# Designing a minibinder against a DUF4189 domain-containing protein

The target was a DUF4189 domain-containing protein, or possibly one domain of it. Its site consisted largely of strands, with hydrophobic side chains lying among arginines and neutral polar groups.

Target sequence: MGKTQDRDRSIRLLLAACAAGWVGSAAAATEAWPVAGRQGIIRSVIVPADLAGQREAYQPQIDSLCAGAETCFLNFYTNTTGAPLAVPLPDAIANEPTAILRRSAKQGVDGFRWSCRLKKPEPDCY

Starting binder, 71 residues: QSIIEFIRSKFKSEEDMQKFMKFFAENPGDAEYLIRGANSGDELEREYAYIFLMDMIDDFKAKYLGEPANQ

Every structure and outcome here came from prediction, not measurement.

On binder helix 3, D30 and Y33 met the region around target I41 and I42. Binder helix 4 ran from target R113 toward Q107, and binder D42, in the preceding loop, formed a salt bridge with target R113. Each variant made substitutions in the running best, initially this starting binder.

## Y to A at position 33, E to Q at position 45

This variant scored below the start, and its placement on the target was uncertain. Binder Y33 had packed against target I42 and F73 and hydrogen-bonded to R102, while binder E45 had paired with target R113. Losing either the ring or the charge could have been responsible.

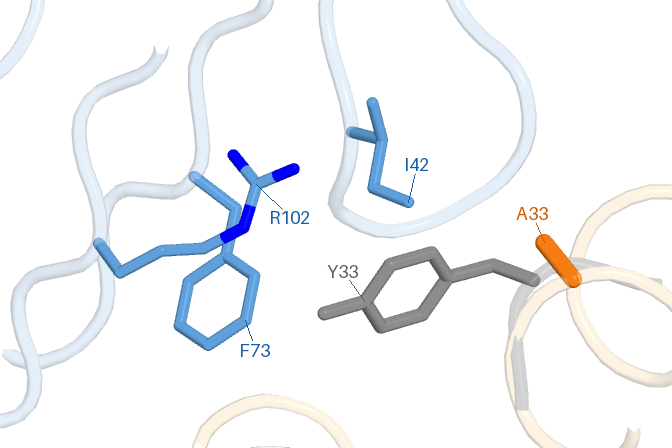
Y to A at position 33, overlaid on the earlier pose, with the old side chain gray, the new orange, and target I42, F73 and R102 blue. These views use one predicted model apiece and draw its polar contacts as dashes; the discussion ignores those that don't recur across predictions.

## D to N at position 30, Y to E at 48, D to M at 55, D to Q at 58

These substitutions were predicted to diminish binding, and no reliable complex emerged. Binder Y48 had rested on target R102, V109 and R113, and binder D55 had hydrogen-bonded to target T71, S104 and Q107. Glutamate and methionine seemed poorly suited to those roles. The other changes removed charges near target G40 and K106.

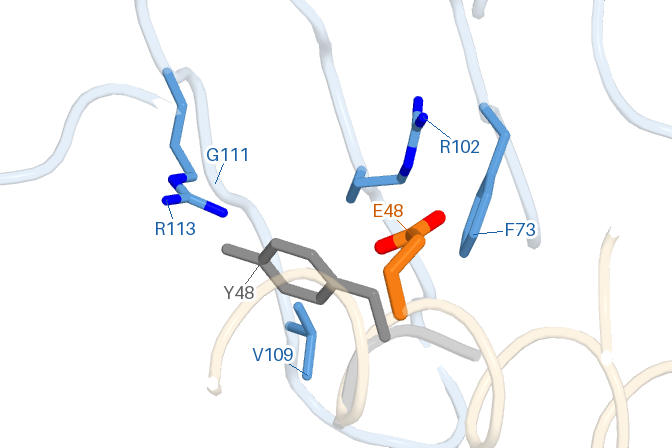
Y to E at position 48, overlaid on the earlier pose near target R102, V109 and R113.

## E to W at position 45, M to W at position 54

With two tryptophans on helix 4, the binder underperformed in silico and had no dependable pose. Position 45 could no longer form its salt bridge with target R113, a plausible cost, although added bulk at 54, which had only grazed target Q107, may also have mattered.

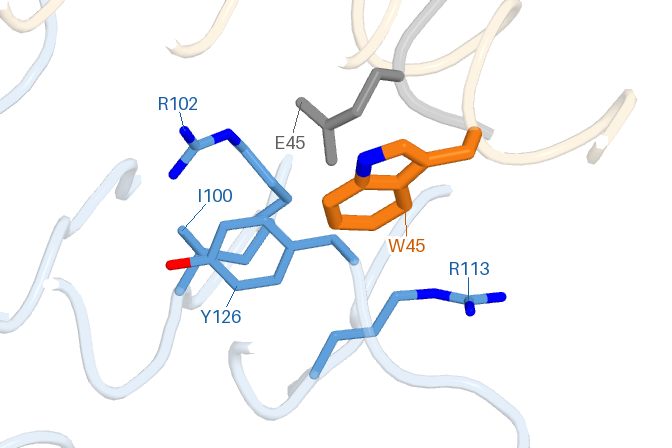
E to W at position 45, beside target I100, R102, R113 and Y126.

## Y to L at position 48, D to L at position 55

The two leucines were expected to hurt. The binder could not be placed with confidence, but leucine offered neither a broad ring for the target's arginines nor oxygens to accept hydrogen bonds from its T71, S104 and Q107.

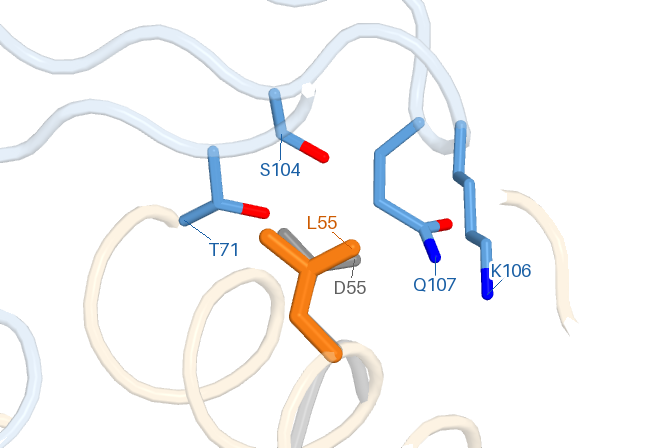
D to L at position 55, overlaid on the earlier pose near target T71, S104 and Q107.

## D to T at position 30, I to L at position 51

This pair scored below the start, leaving the pose unresolved. Binder D30 had touched target G40 and hydrogen-bonded to the I41 backbone, while binder I51 had lain against target Q107 and V109. Altered side-chain branching might have disturbed either fit.

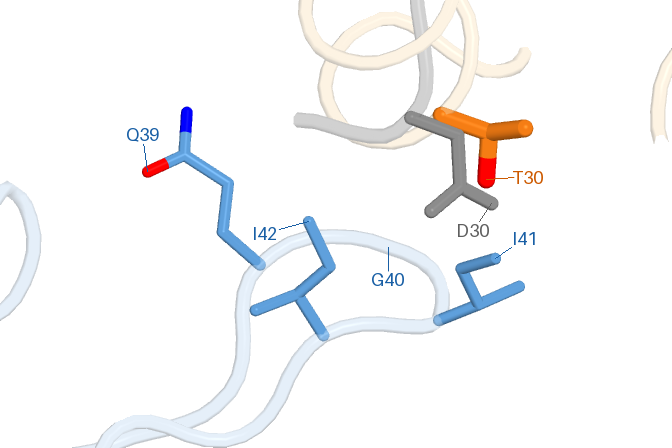
D to T at position 30, beside target Q39, G40, I41 and I42.

## L to M at position 44, Y to F at position 48

These conservative substitutions were predicted to diminish binding. Both original residues had contacted target R113. Methionine added flexibility and phenylalanine removed a hydroxyl, but without a trustworthy pose the cause remained open.

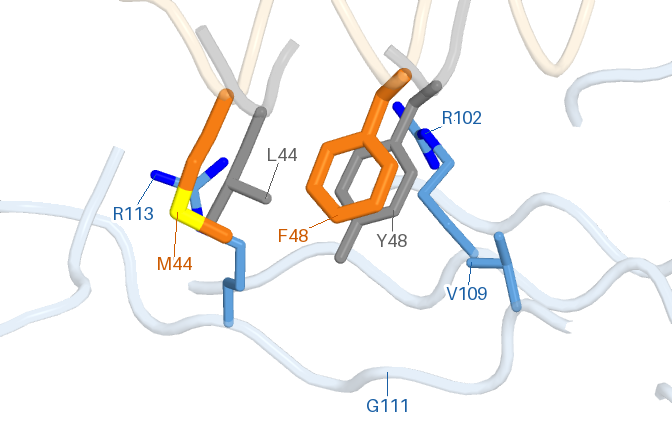
Y to F at position 48 and L to M at 44, near target R102, V109 and R113.

## Y to K at position 33, M to K at position 54

The double lysine variant underperformed in silico and found no convincing placement. Position 33 lost the ring that had met target I42 and F73, and its new positive charge may have repelled target R102. The effect of lysine near target Q107 could not be separated out.

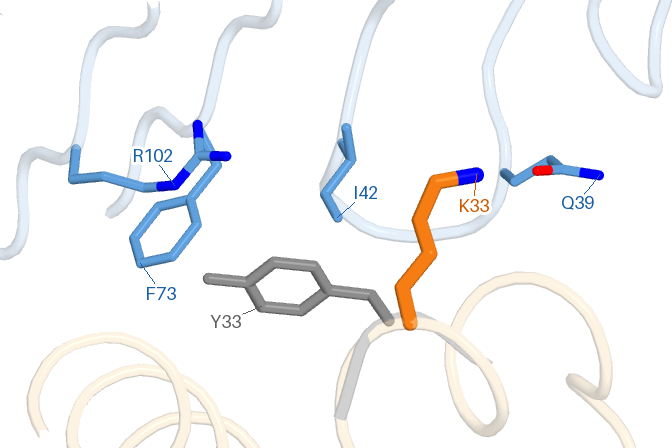
Y to K at position 33, overlaid on the earlier pose near target I42, F73 and R102.

## D to R at position 30, Y to F at 33, I to V at 51, M to L at 54

This variant scored about level with the start and was not kept. Binder R30 only brushed target G40, and binder F33 retained only target I42, so both positions lost their hydrogen bonds. On helix 4, V51 packed against target F73 and Q107, and binder L54 against target Q107, perhaps compensating.

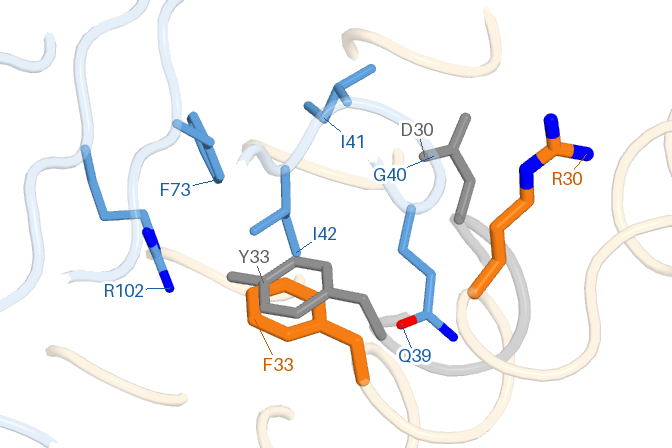
Y to F at position 33 and D to R at 30, near target G40, I41, I42 and R102.

## D to L at position 30, F to Y at position 52

Together these were expected to hurt, and the pose was uncertain. Leucine's side chain could not hydrogen-bond to the target backbone. Binder F52 had sat against target I41 and F73, a hydrophobic patch where an added hydroxyl may have lacked a partner.

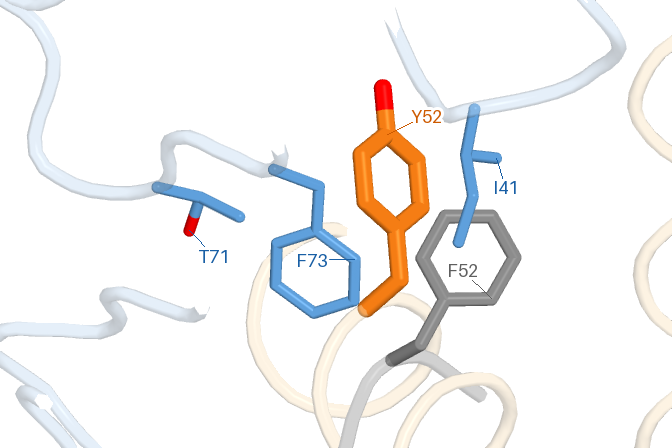
F to Y at position 52, beside target I41, T71 and F73.

## I to E at position 35, F to L at position 52

This pair scored far above the start and became the running best. Binder L52 kept the contacts with target I41 and F73 and added I42, suggesting that a smaller, branched side chain fitted the patch better than a rigid ring. Position 35, on helix 3, had no lasting target contact before or after, though an indirect contribution remained possible.

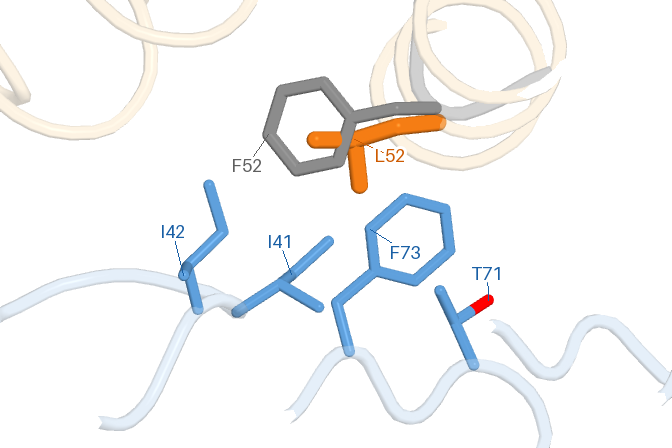
F to L at position 52, beside target I41, I42, T71 and F73.

## Y to N at position 33, M to Q at 54, A to E at 62, E to L at 67

These substitutions were predicted to boost binding, and all were carried forward. Binder N33 left target F73 and R102, kept I42, and hydrogen-bonded to both the backbone and side chain of Q39, a role suited to an amide. Binder Q54 settled against target Q107, binder E62 formed a salt bridge with target K106, and binder loop residue L67 made no steady contact.

The pose also shifted. Binder E45 gained a salt bridge with target R102 and binder D58 a hydrogen bond to target Q107, while binder L52 and D55 lost packing against target I42 and T71, respectively. The wider polar network probably helped, but no single substitution could be credited.

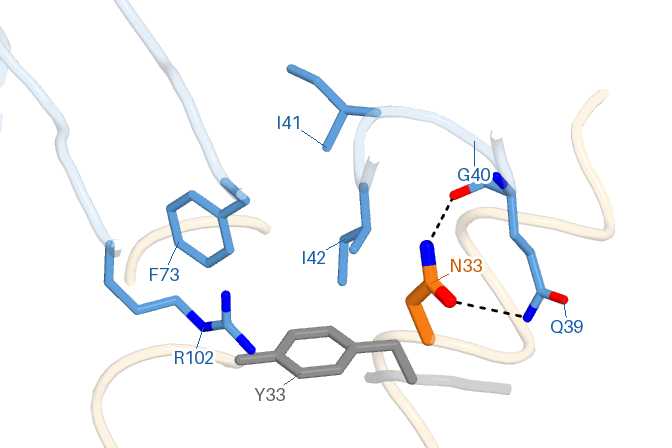
Y to N at position 33, near target Q39, I42, F73 and R102.

## N to Y at position 33, N to K at 39, Y to W at 48, I to V at 51

The variant scored far below the running best. Binder Y33 traded target Q39 and I42 for R102, and binder W48 spread onto target I100, G111 and R113. Binder V51 added a backbone hydrogen bond to target Q107, while binder K39 stayed off the interface. Despite gains elsewhere, the salt bridges from binder E45 to target R102 and binder E62 to target K106 disappeared. The larger rings may have gained packing at the polar network's expense.

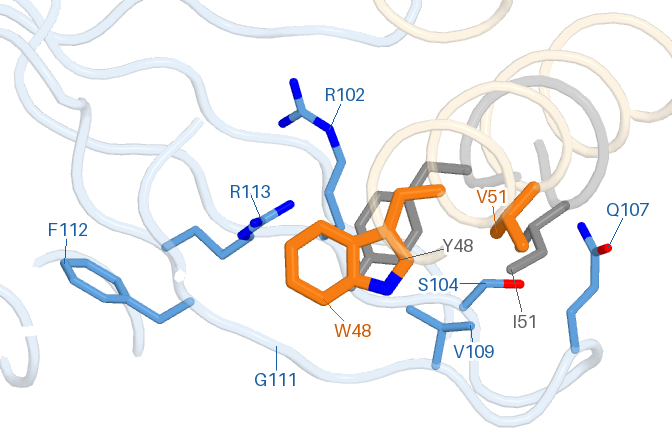
Y to W at position 48 and I to V at 51, near target R102, Q107, V109 and R113.

## Y to S at position 48, I to N at position 51

These helix 4 substitutions were expected to hurt severely, and no credible pose remained. The original residues had together covered target R102, Q107 and V109. Small polar replacements probably removed too much hydrophobic surface from the middle of the interface.

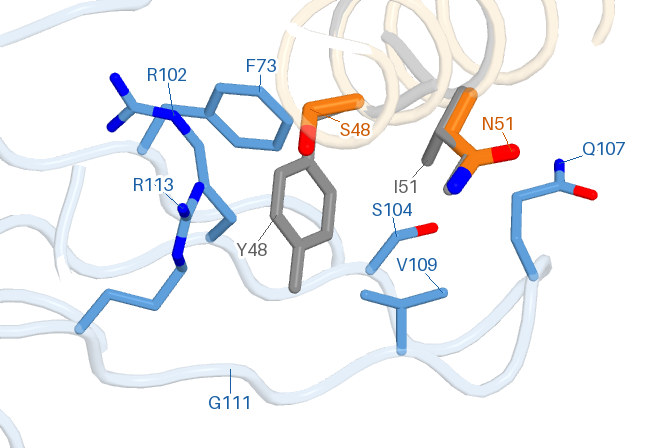
Y to S at position 48 and I to N at 51, overlaid on the earlier pose near target R102, Q107 and V109.

## D to Q at position 30, E to S at 32, L to Q at 44, Q to M at 54

This combination greatly underperformed in silico. Binder Q30 still reached the target I41 backbone, and binder Q44 added a hydrogen bond to target R113. However, binder S32 lost the bond to target Q39, and binder N33 lost its hold on that residue's backbone. Target Q107 lost its packing with position 54 and its bond to binder D55. Weaker anchoring at both target glutamines was a plausible explanation.

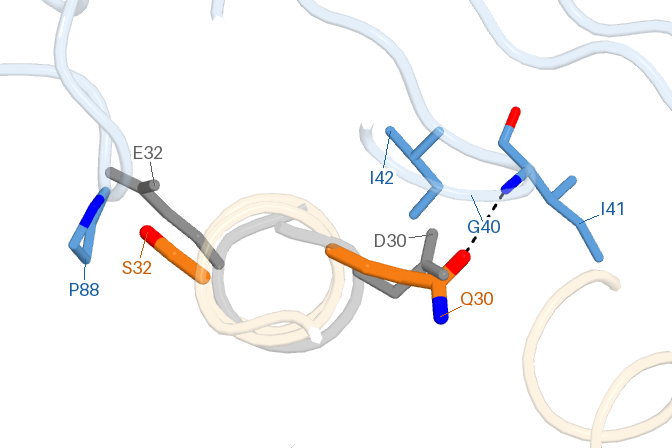
D to Q at position 30 and E to S at 32, near target I41, I42 and P88, with the old binder overlaid on the new pose.

## S to T at position 2, M to K at 21, E to M at 45, Y to W at 48

These changes were predicted to diminish binding sharply. Positions 2 and 21 made no stable target contact. Binder M45 touched target Y126 but gave up salt bridges with R102 and R113, while binder W48 kept its packing and added target G111. Lost charge pairing seemed the likeliest cost, though it was not tested alone.

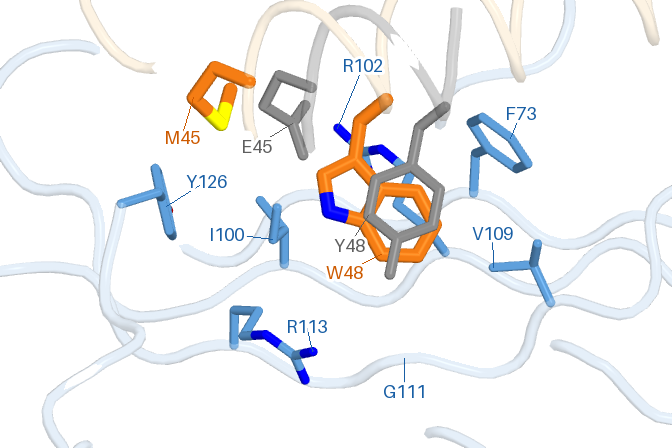
Y to W at position 48 and E to M at 45, near target R102, V109, R113 and Y126.

## N to L at position 33, D to Y at position 58

The pair scored below the running best. Binder L33 still touched target I42 but could not hydrogen-bond to Q39. Binder Y58 replaced a hydrogen bond to target Q107 with packing against K106 and Q107. Packing apparently did not make up for the lost polar contacts.

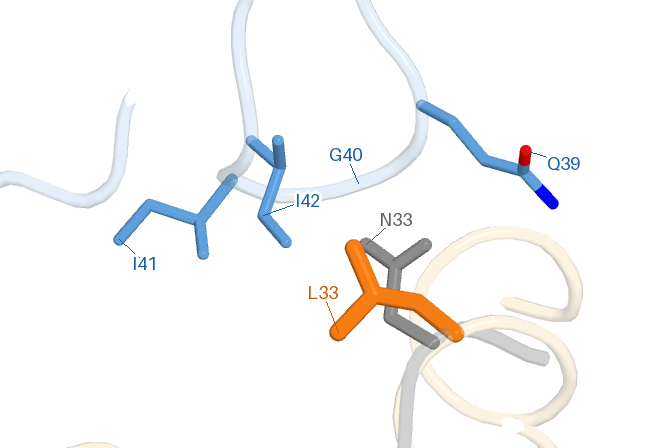
N to L at position 33, beside target Q39, G40, I41 and I42.

## A to S at position 38, I to V at position 51

This variant outperformed the running best in silico and replaced it. Binder V51 touched target Q107 and V109, just as isoleucine had, and position 38 on helix 3 remained without a steady partner. The shorter valine may have let the helix seat more comfortably, but these contacts did not explain the gain.

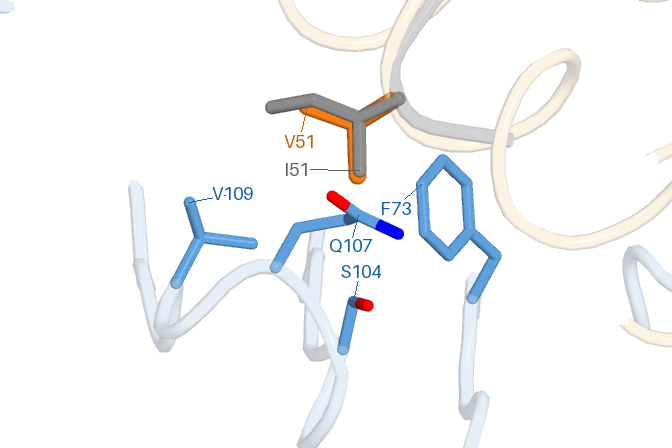
I to V at position 51, beside target F73, S104, Q107 and V109.

## D to N at position 30, N to Y at position 33

These helix 3 substitutions were expected to hurt greatly. Binder N30 preserved aspartate's contacts, though not its charge. Binder Y33 regained target F73 and R102 but lost both hydrogen bonds to Q39, which suggested that those bonds were worth more in this setting.

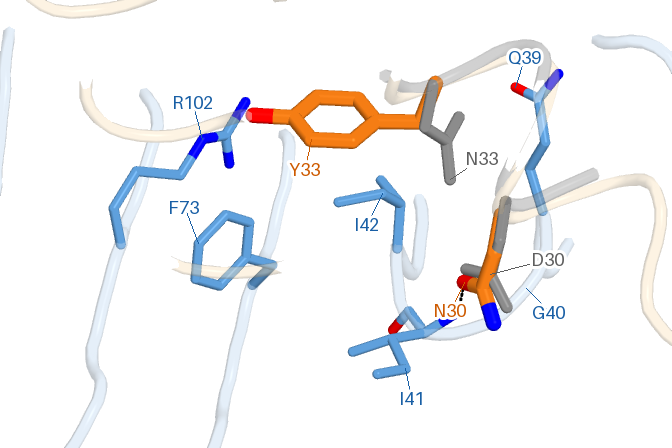
N to Y at position 33 and D to N at 30, near target Q39, I41, F73 and R102.

## N to Y at position 33, E to Q at position 45

This variant scored far below the running best. Binder Y33 again exchanged target Q39 for F73 and R102, and binder E32 also lost its bond to target Q39. Neutral binder Q45 gave up both arginine salt bridges and merely skimmed target I100 and Y126. Either set of losses could have accounted for the drop.

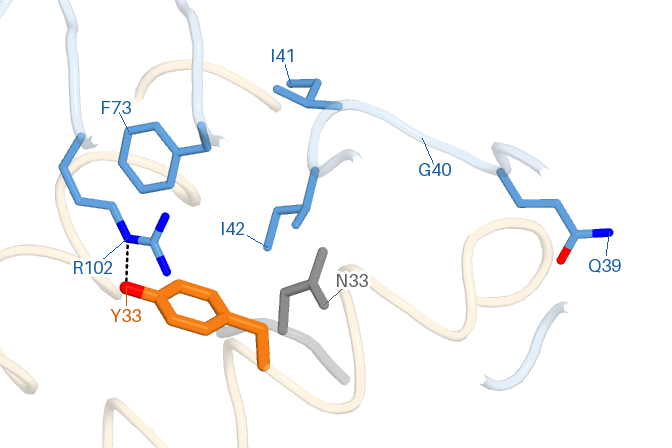
N to Y at position 33, beside target Q39, I42, F73 and R102.

## The final design and what the target wants

The best design came from the variant with A to S at position 38 and I to V at position 51. It also inherited N33, E35, L52, Q54, E62 and L67, scored far above the start, and had a confidently predicted interface.

Final sequence: QSIIEFIRSKFKSEEDMQKFMKFFAENPGDAENLERGSNSGDELEREYAYVLLQDMIDDFKEKYLGLPANQ

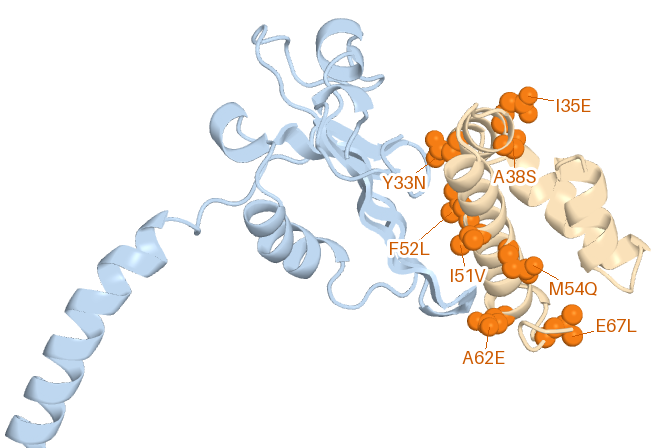
The final complex, with the target pale blue, the binder pale orange and side chains that differ from the start as orange spheres.

The predictions favored a moderately sized hydrophobic center: binder Y48 against target F73, R102 and V109, binder V51 against target Q107 and V109, and binder L52 against target I41 and F73. Around it they favored acids facing the target's positive charges, with binder E45 bridging target R102 and R113, binder D42 also meeting target R113, and binder E62 meeting target K106.

Hydrogen bonds completed the favored interface. Binder D30 held the target I41 backbone, binder E32 and N33 held target Q39, and binder D55 engaged target T71, S104 and Q107, the last also contacted by binder Q54 and D58.

Because substitutions always came in groups, rules for single positions remained inferences. With that caution, the predictions argued against removing the charge at 45, replacing tyrosine at 48, adding polar groups at 51 or 52, making 55 hydrophobic, or exchanging the small amide at 33 for a ring or a nonpolar side chain once it had engaged target Q39.